Redesigning a minibinder against an SMI1/KNR4 family protein

The target is an SMI1/KNR4 family protein from Eubacteriales.

Target sequence: MDEEQKKRYHLLKEKNKRRLSDENWKNNTLFQECIDCFNNFEILSLESTEEIFNRLVESFPVTFYGSIDWSKFNGIINTEGMPYLYQTLNLKNKYYILWDMQNTPAIICDLFTILNNIYDVLAVSFNTWLLSLNENEIIEFYHGSKVTYGKLQK

Starting binder: MDREEERLLSWLEQNEKIAKNKSPPKNKLAESAYIFKKAFLEYYQKVKKSTGSEASFDEILERFEKLIE

Co-folded model of the target and the binder:
């Protein structure tokens, strides 16, 4: 086995070790700090989280780089940011918190709690979505700074 | 290495997908973001290596997004 094959072999072994530890989110400091802010929330299984993402990409137009494609969105779009969310949405309603991080479960929490702790929520990953439980409304926090609200047209 | 590059590297490491014989990807948006950000890291490093580049992380990201559309 030459040196390049040896390096390839060791790389594959290391990747396999990571696969075997698929529940690393329990040790993820940023995720734990996020949920420490919440009093009343639900952590979904990774399996349920995958199912939500599958429905999300079927219901909403997505880019090839892992965002909502707002240019193809059919419905109401608002880009005014956090004040619009506080003023327009029912803050008592529950939302899925979804991250573009593998092996990271979705969380169900009320919108008021999420927005009041938004920086701890956004710290978990680069992109974060809040999806209404009826899956008709979505809020995208793109790289923590660009906030877009969308509601699908029926 | 600046802080945005460190964050990107850390994120890529956490999101690295290990090939599995039997398991499909669990989070399609995270998979798409991983592939994109891996390519973006190379672009970001080239831009930052250029003399006189003062572009922010967000500006370089927007440039890259437009290049690959």
């Amino acid at each position: 086995m030459d040196e390049e094959q040896k390096k390839r072999y060791h790389l594959l072994k290391e990747k396999n070790k990571r696969r075997l530890s698929d529940e690393n989110w329990k040790n993820n400091t940023l995720f734990q700090e996020c949920i420490d802010c919440f009093n009343n929330f639900e952590i979904l299984s990774l399996e349920s989280t995958e199912e939500i993402f599958n429905r999300l990409v079927e219901s909403f137009p997505v880019t090839f780089y892992g965002s909502i494609d707002w240019s193809k969105f059919n419905g109401i779009i608002n880009t005014e940011g956090m004040p619009y969310l506080y003023q327009t949405l029912n803050l008592k309603n529950k939302y899925y918190i979804l991250w573009d991080m593998q092996n990271t479960p979705a969380i169900i929490c009320d919108l008021f709690t999420i927005l009041n702790n938004i920086y701890d929520v956004l710290a978990v990953s680069f992109n974060t979505w809040l999806l209404s439980l009826n899956e008709n409304e979505i809020i995208e926090f793109y790289h923590g700074s660009k906030v877009t609200y969308g509601k699908l047209q029926k | 290495m600046d802080r945005e590059e460190e964050r990107l590297l850390s994120w890529l490491e956490q999101n690295e997908k290990i090939a599995k014989n039997k398991s499909p990807p669990k989070n399609k948006l995270a998979e798409s973001a991983y592939i994109f950000k891996k390519a973006f890291l190379e672009y970001y490093q080239k831009v930052k290596k250029s003399t006189g580049s003062e572009a922010s992380f967000d500006e370089i990201l927007e440039r890259f997004e437009k290049l690959i559309e």

All structures and binding effects described here come from computation rather than measurement.

Round 1 applies R7E+Q14N to the starting binder, our first template. Arg7 hydrogen-bonds to the backbone of target Ser125 and rests on Phe126; Gln14 contacts target Met101. Carrying these mutations, the binder is predicted to attach far less firmly. Both new residues only graze the target. Glutamate cannot donate arginine's hydrogen bond, which may explain part of the loss.

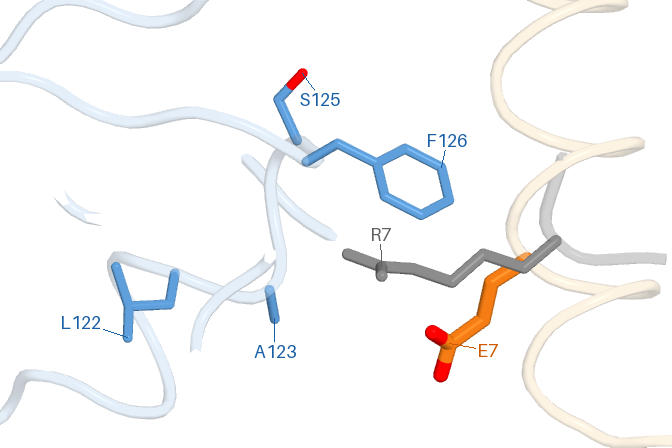
R7E near target Ser125 and Phe126, with the old side chain gray, the new one orange and target residues blue. Throughout, dashed lines are the polar contacts of just the one model drawn; the description keeps to bonds found in a majority of the models.

Round 2 tests S32K+A33S in helix 2, where Ser32 touches target Tyr65 and Ala33 touches target Asp100. Of template and variant, the better predicted binder is the variant. Lys32 extends across target Phe64, Tyr65 and Gly66, while the Ser33 hydroxyl hydrogen-bonds to Asp100. Either could contribute, and the pair becomes the template.

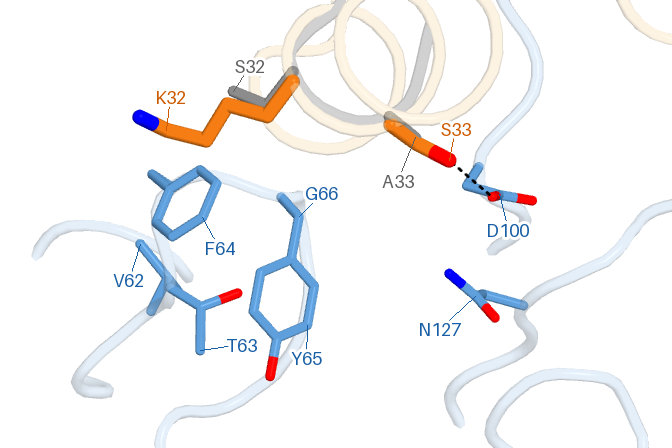
S32K+A33S with target Phe64, Tyr65, Gly66 and Asp100.

Round 3 tries Q14M+P25L+T51I. Gln14 lies against target Met101, loop residue Pro25 grazes target Gln102, and Thr51 has no lasting contact. Relative to the template, the mutations seem to leave predicted complex formation about the same. Met14 keeps its predecessor's contact, Leu25 reaches target Leu46, and Ile51 stays clear. The template is retained.

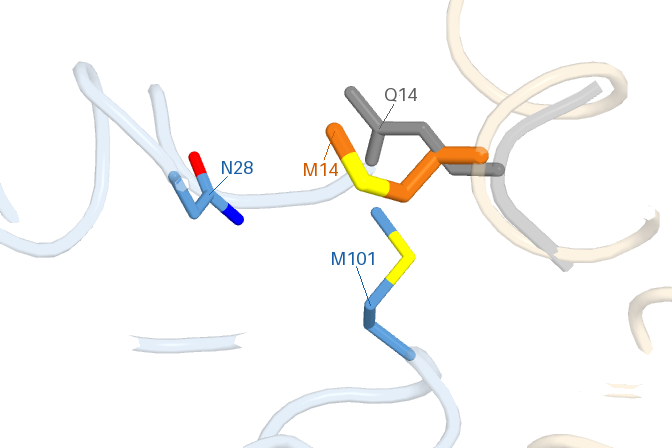
Q14M with target Asn28 and Met101.

Round 4 introduces L8I+E31R. Leu8 rests on target Phe126, and Glu31 brushes target Gln102. In silico, the variant's affinity declines. Ile8 still meets Phe126 and Arg31 finds no stable partner, but binder Arg7 and Asn27 lose hydrogen bonds to target Leu122 and Gln102, respectively. A change in side-chain branching might disturb how helix 1 sits.

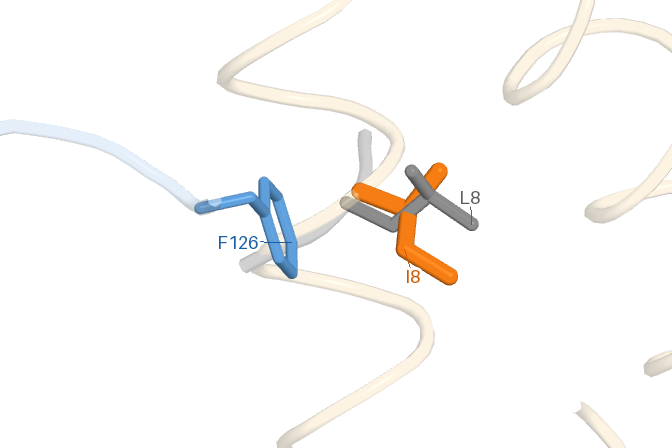
L8I beside target Phe126.

Round 5 combines W11K+Q14M+E65P. Trp11 lies against target Asp100, Met101, Ser125 and Phe126 and hydrogen-bonds to Ser125. Gln14 touches target Met101, and Glu65 hydrogen-bonds to target Tyr142. So modified, the binder is expected to bind far less readily, and it cannot be placed reliably. Q14M was tolerated in round 3, so suspicion falls on the lost indole ring or the proline in helix 3.

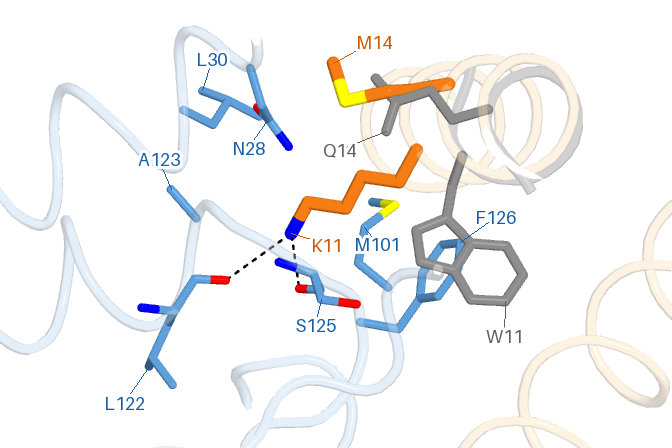
W11K+Q14M with target Met101, Ser125 and Phe126.

Round 6 makes the changes K26S+K32L+S33A. Lys26 contacts target Glu50, Lys32 spans target Phe64 to Gly66, and Ser33 bonds to target Asp100. The predicted outcome for binding is essentially no change, and the template stays. Leu32 covers the same patch, while Ser26 and Ala33 make only faint contact. Neither lysine's charge nor the Ser33 hydroxyl appears essential, although new contacts elsewhere may compensate.

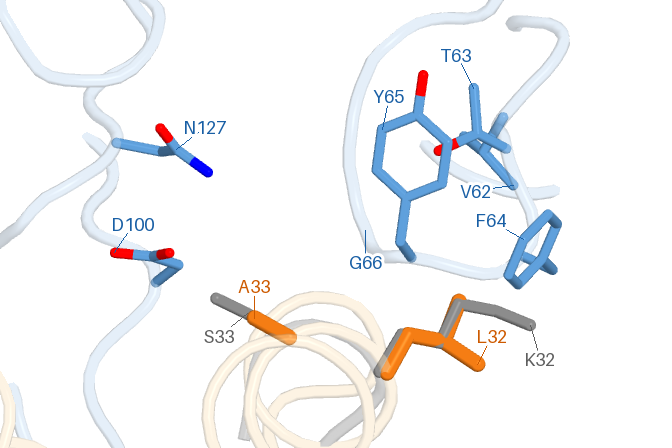
K32L+S33A with target Phe64, Tyr65, Gly66 and Asp100.

Round 7 tests W11Y+N27K+F36A. Trp11 sits between target Met101 and Phe126, Asn27 hydrogen-bonds to the backbone of target Trp99 and to Gln102, and Phe36 meets target Tyr65. With these mutations, the modelled binder attaches much less firmly. No dependable binding geometry emerges, and with several well-placed side chains replaced at once, none can be singled out.

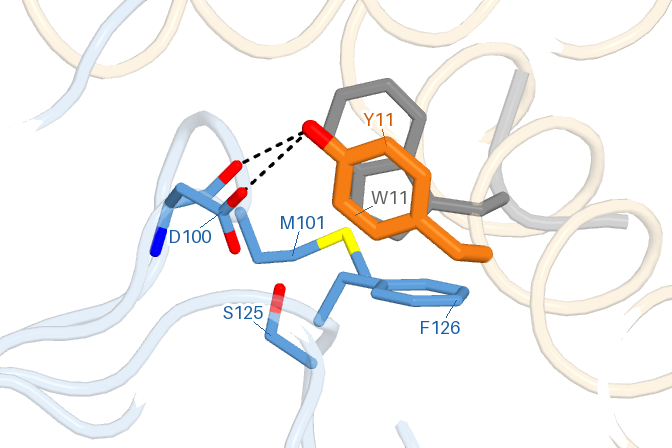
W11Y with target Asp100, Met101, Ser125 and Phe126.

Round 8 puts L8V+Q14I into helix 1, where Leu8 contacts target Phe126 and Gln14 contacts target Met101. Of the two designs, the template is the better predicted binder. Val8 keeps Phe126, but Ile14 lies against target Leu20 instead. Both replacements branch at the beta carbon, which suits helices poorly and may matter here, as with Ile8.

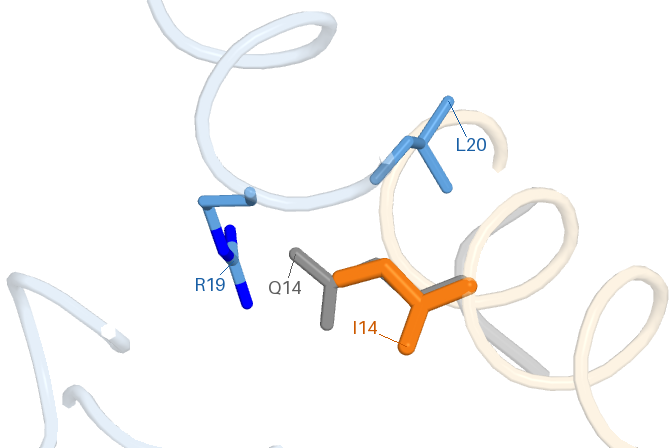
Q14I near target Arg19 and Leu20, with the old binder superimposed on the new pose.

Round 9 tries W11K+K26S+K32L, replacing the tryptophan beside target Met101 and Phe126 and the lysines on target Glu50 and Phe64. Relative to the template, this set seems to strongly disfavor modelled complex formation. The binder shifts, Lys11 contacts only target Ser125 and Phe126, and binder Arg7 loses its hold. Since round 6 tolerated the other two mutations, W11K is the likely cause: a thin, flexible chain cannot cover the area of an indole.

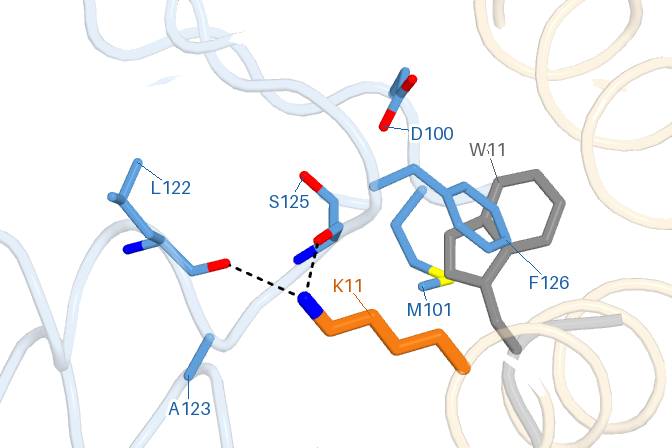
W11K with target Met101, Ser125 and Phe126.

Round 10 introduces R7A+N15Q+K32L. Arg7 bonds to the backbone of target Leu122 and Ser125, Asn15 bonds to that of target Gln102, and Lys32 covers target Phe64 to Gly66. The variant's computed affinity declines. Gln15 keeps its bond and adds target Met101, and Leu32 keeps its patch. Ala7, too short to bond to the target backbone, is the probable weakness.

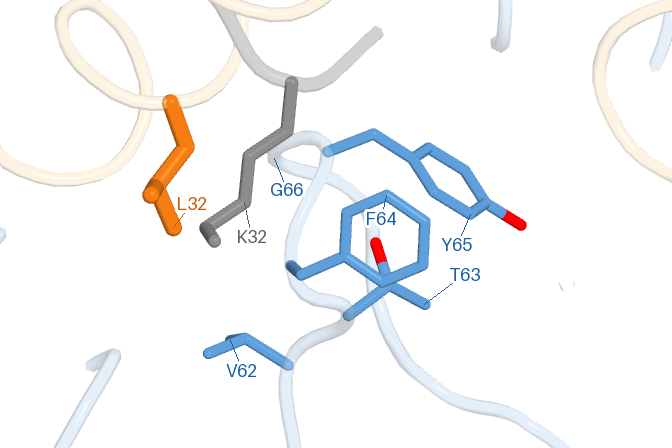
K32L with target Phe64, Tyr65 and Gly66.

Round 11 pairs W11M+S33Y. Both original residues touch target Asp100, and Trp11 also reaches Met101, Ser125 and Phe126. The binder is now predicted to bind far less readily, with no trustworthy placement. Methionine lacks the indole's flat face and hydrogen-bond donor, and tyrosine may be too large for the space serine occupied.

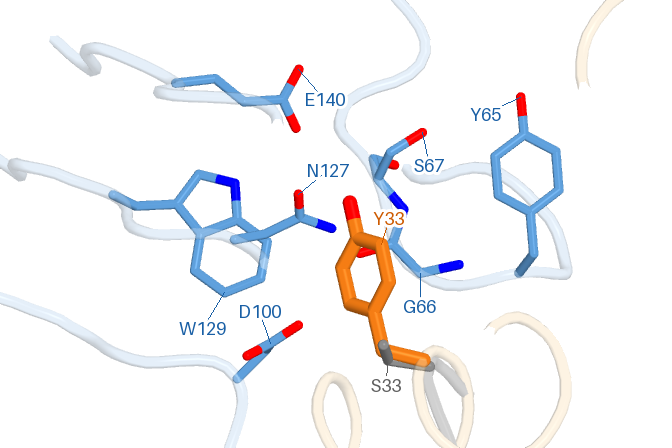
S33Y with target Tyr65, Asp100, Asn127 and Trp129.

Round 12 makes the changes R7W+I18S+L29E. Arg7 bonds to the target backbone, Ile18 rests on target Gln102 and Asn103, and Leu29 nestles among target Phe53, Val57, Val62, Gly66 and Trp129. The predicted outcome is a steep decline. The binder moves, Trp7 makes no hydrogen bonds, Ser18 nearly loses contact, and Glu29 keeps only Phe53 and Val57. Placing a carboxylate in this hydrophobic pocket is probably costly.

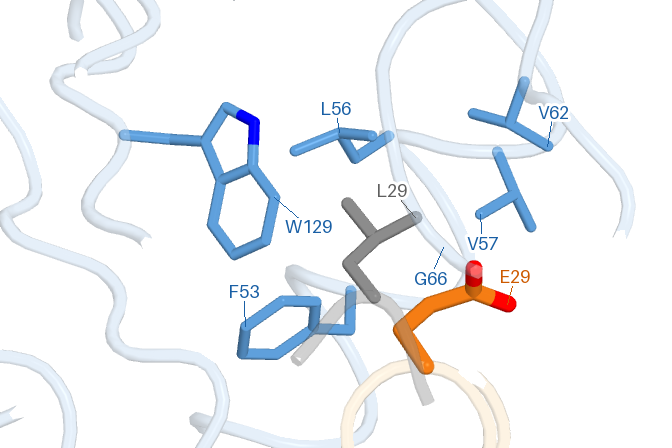
L29E with target Phe53, Val57, Val62 and Trp129.

Round 13 tests S33H+E65Y. Ser33 hydrogen-bonds to target Asp100, and Glu65 to target Tyr142. Carrying this pair, the binder is expected to attach far less firmly. Yet His33 bonds to target Tyr65, Gly66, Asp100 and Asn127, and the new tyrosine meets target Tyr65 and Tyr142. These gains do not explain the result, although contacts lost at binder Arg7, Trp11 and Lys26 suggest that the added bulk disturbs the fit.

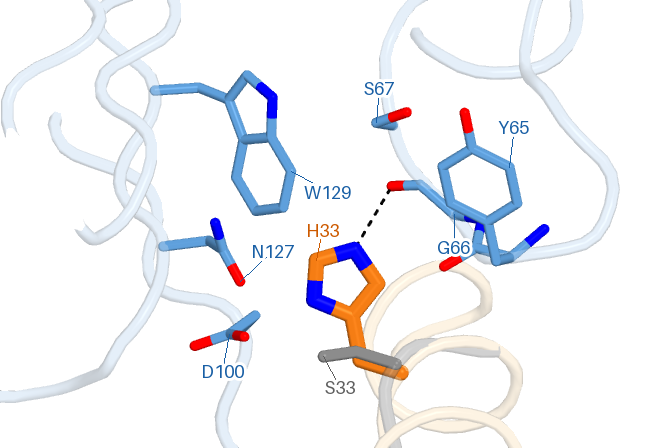
S33H with target Tyr65, Gly66, Asp100 and Asn127.

Round 14 combines N15Q+I60A+E65P. Asn15 bonds to the backbone of target Gln102, Ile60 makes no lasting target contact, and Glu65 bonds to target Tyr142. Of the two designs, the variant is the better predicted binder and becomes the template. The longer Gln15 keeps its bond while reaching target Met101, Ala60 stays clear, and Pro65 trades Tyr142 for the ring of target Tyr65. The added nonpolar contact may help, though no mutation is isolated. The result also points to W11K as the problem in round 5 and R7A in round 10.

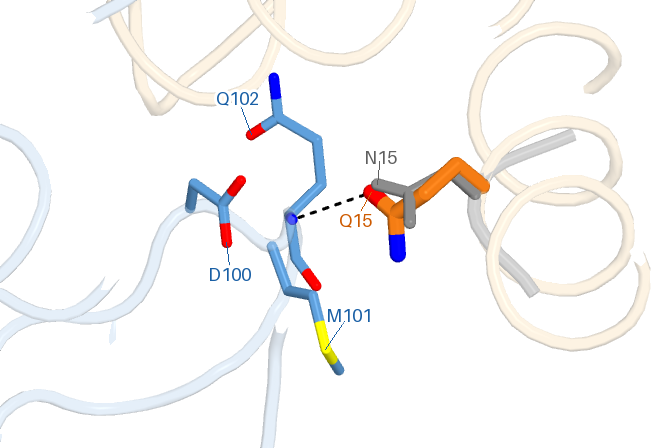
N15Q with target Asp100, Met101 and Gln102.

Round 15 tries W11K+K28P+I68M. Trp11 still spans target Met101 and Phe126, Lys28 touches target Val57, and Ile68 touches target Phe64. Relative to the new template, the mutations are predicted to strongly disfavor complex formation. Lys11 bonds to the backbone of target Ala123 and Val124 but loses Asp100, Pro28 adds target Phe53, and Met68 keeps Phe64. Again, new hydrogen bonds seem a poor substitute for the indole.

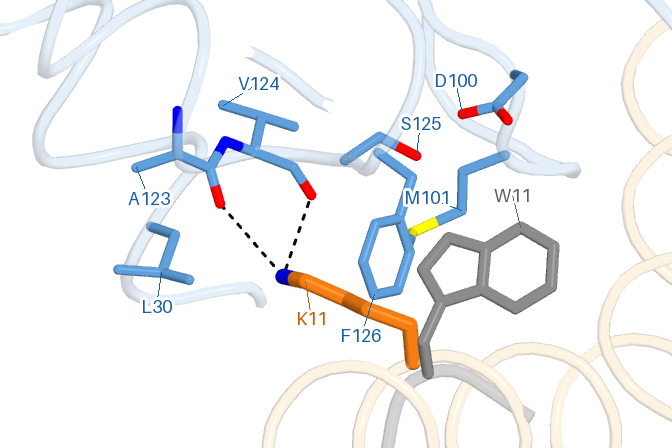
W11K with target Met101, Ala123, Val124 and Phe126.

Round 16 introduces S10R+K37F+E69A. Ser10 has no stable target partner, Lys37 forms a salt bridge with target Asp100 and touches Phe126, and Glu69 rests on target Phe64. In silico, affinity falls below the template's. Arg10 remains unengaged and Ala69 only brushes Phe64. Phe37 keeps Phe126 but cannot pair with Asp100, plausibly the main cost.

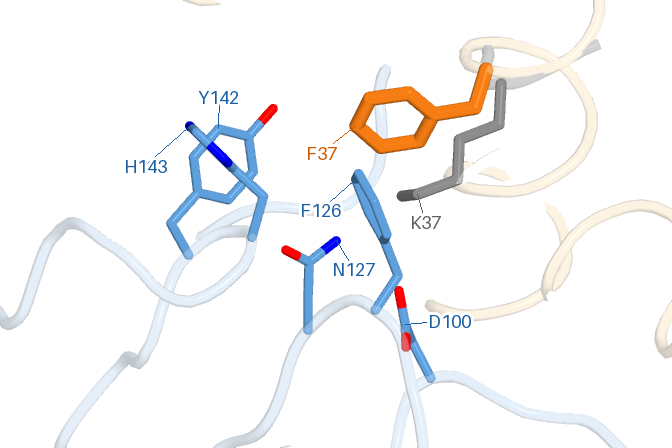
K37F with target Asp100 and Phe126.

Round 17 tests Q15S+L29D+F36H. Gln15 contacts target Met101 and Gln102, Leu29 fills the pocket by target Phe53 and Trp129, and Phe36 meets target Tyr65. Thus altered, the binder is expected to bind much less readily, and its position becomes uncertain. As in round 12, an acid at position 29 is a likely culprit, though the other mutations may contribute.

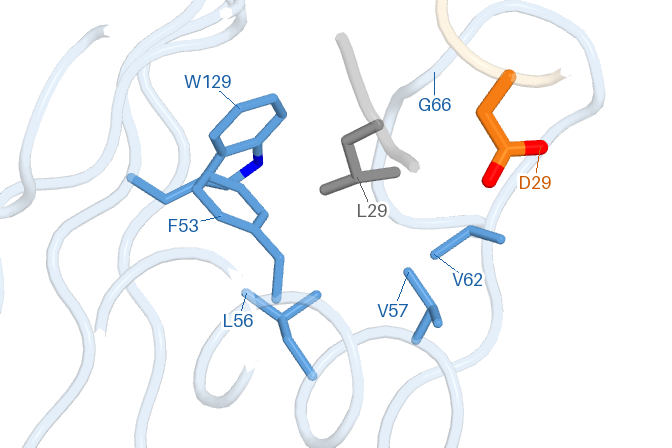
L29D with target Phe53, Val57, Val62 and Trp129, the variant superimposed on the earlier design's pose.

Round 18 makes the changes R7K+N21F+A30L. Arg7 now bonds to the backbone of target Leu122, Ala123 and Ser125, Asn21 grazes target Ser21, and Ala30 lies against target Asp100 to Gln102. The predicted outcome is a decline. Lys7 keeps only target Phe126, so charge alone seems insufficient there. Phe21 meets target Lys17 and Ser21. Leu30 reaches target Phe53 and Trp129 but may crowd binder Asn27, which loses its hydrogen bonds.

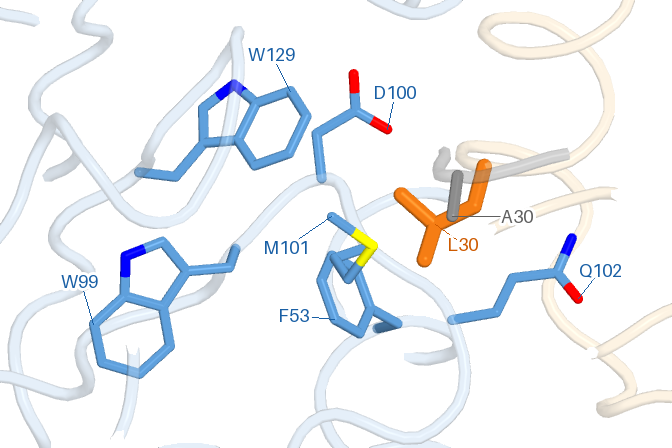
A30L with target Phe53, Trp99, Asp100, Gln102 and Trp129.

Round 19 tries R7L+K28Y+L61F. Arg7 holds the target backbone near Ser125, Lys28 touches target Val57, and Leu61 contacts target Tyr142 and His143. With these mutations, the binder is predicted to attach far less firmly. Tyr28 and Phe61 keep their partners, whereas Leu7 merely skims target Phe126, again suggesting a need for arginine's hydrogen bonds.

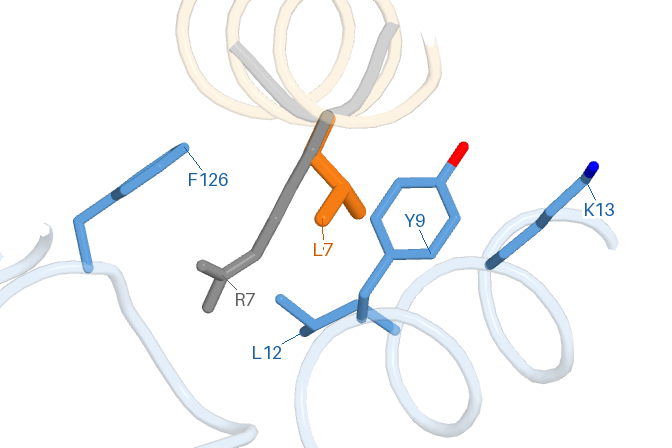
R7L near target Tyr9, Leu12, Lys13 and Phe126, with the old binder superimposed on the new pose.

The best design is therefore the round 14 template, which carries N15Q+S32K+A33S+I60A+E65P and is predicted to bind far better than the starting binder.

Final sequence: MDREEERLLSWLEQQEKIAKNKSPPKNKLAEKSYIFKKAFLEYYQKVKKSTGSEASFDEALERFPKLIE

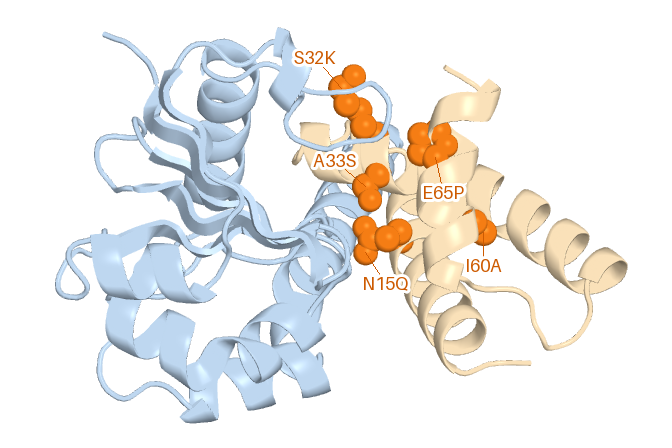
The final complex, with the target pale blue, the binder pale orange and side chains that differ from the start as orange spheres.

Although mutations were always tested in groups, the predictions favor a consistent interface. Helix 1 needs Arg7 to bond to the target backbone around Ser125 and Trp11 to cover target Met101 and Phe126, with leucine preferred at position 8 and an amide at 15. In the loop, Asn27 bonds to target Trp99 and Gln102. Helix 2 needs a hydrophobic Leu29 in the pocket by target Phe53 and Trp129, small residues at 30 and 33, and Lys37 opposite target Asp100. The target's Phe64 and Tyr65 patch suits lysine or leucine at 32, along with Phe36, Pro65 and Ile68.

The predictions argue against replacing Arg7 or Trp11, putting acids at 29, or adding bulk at 30 or 33, even where a larger side chain makes more contacts.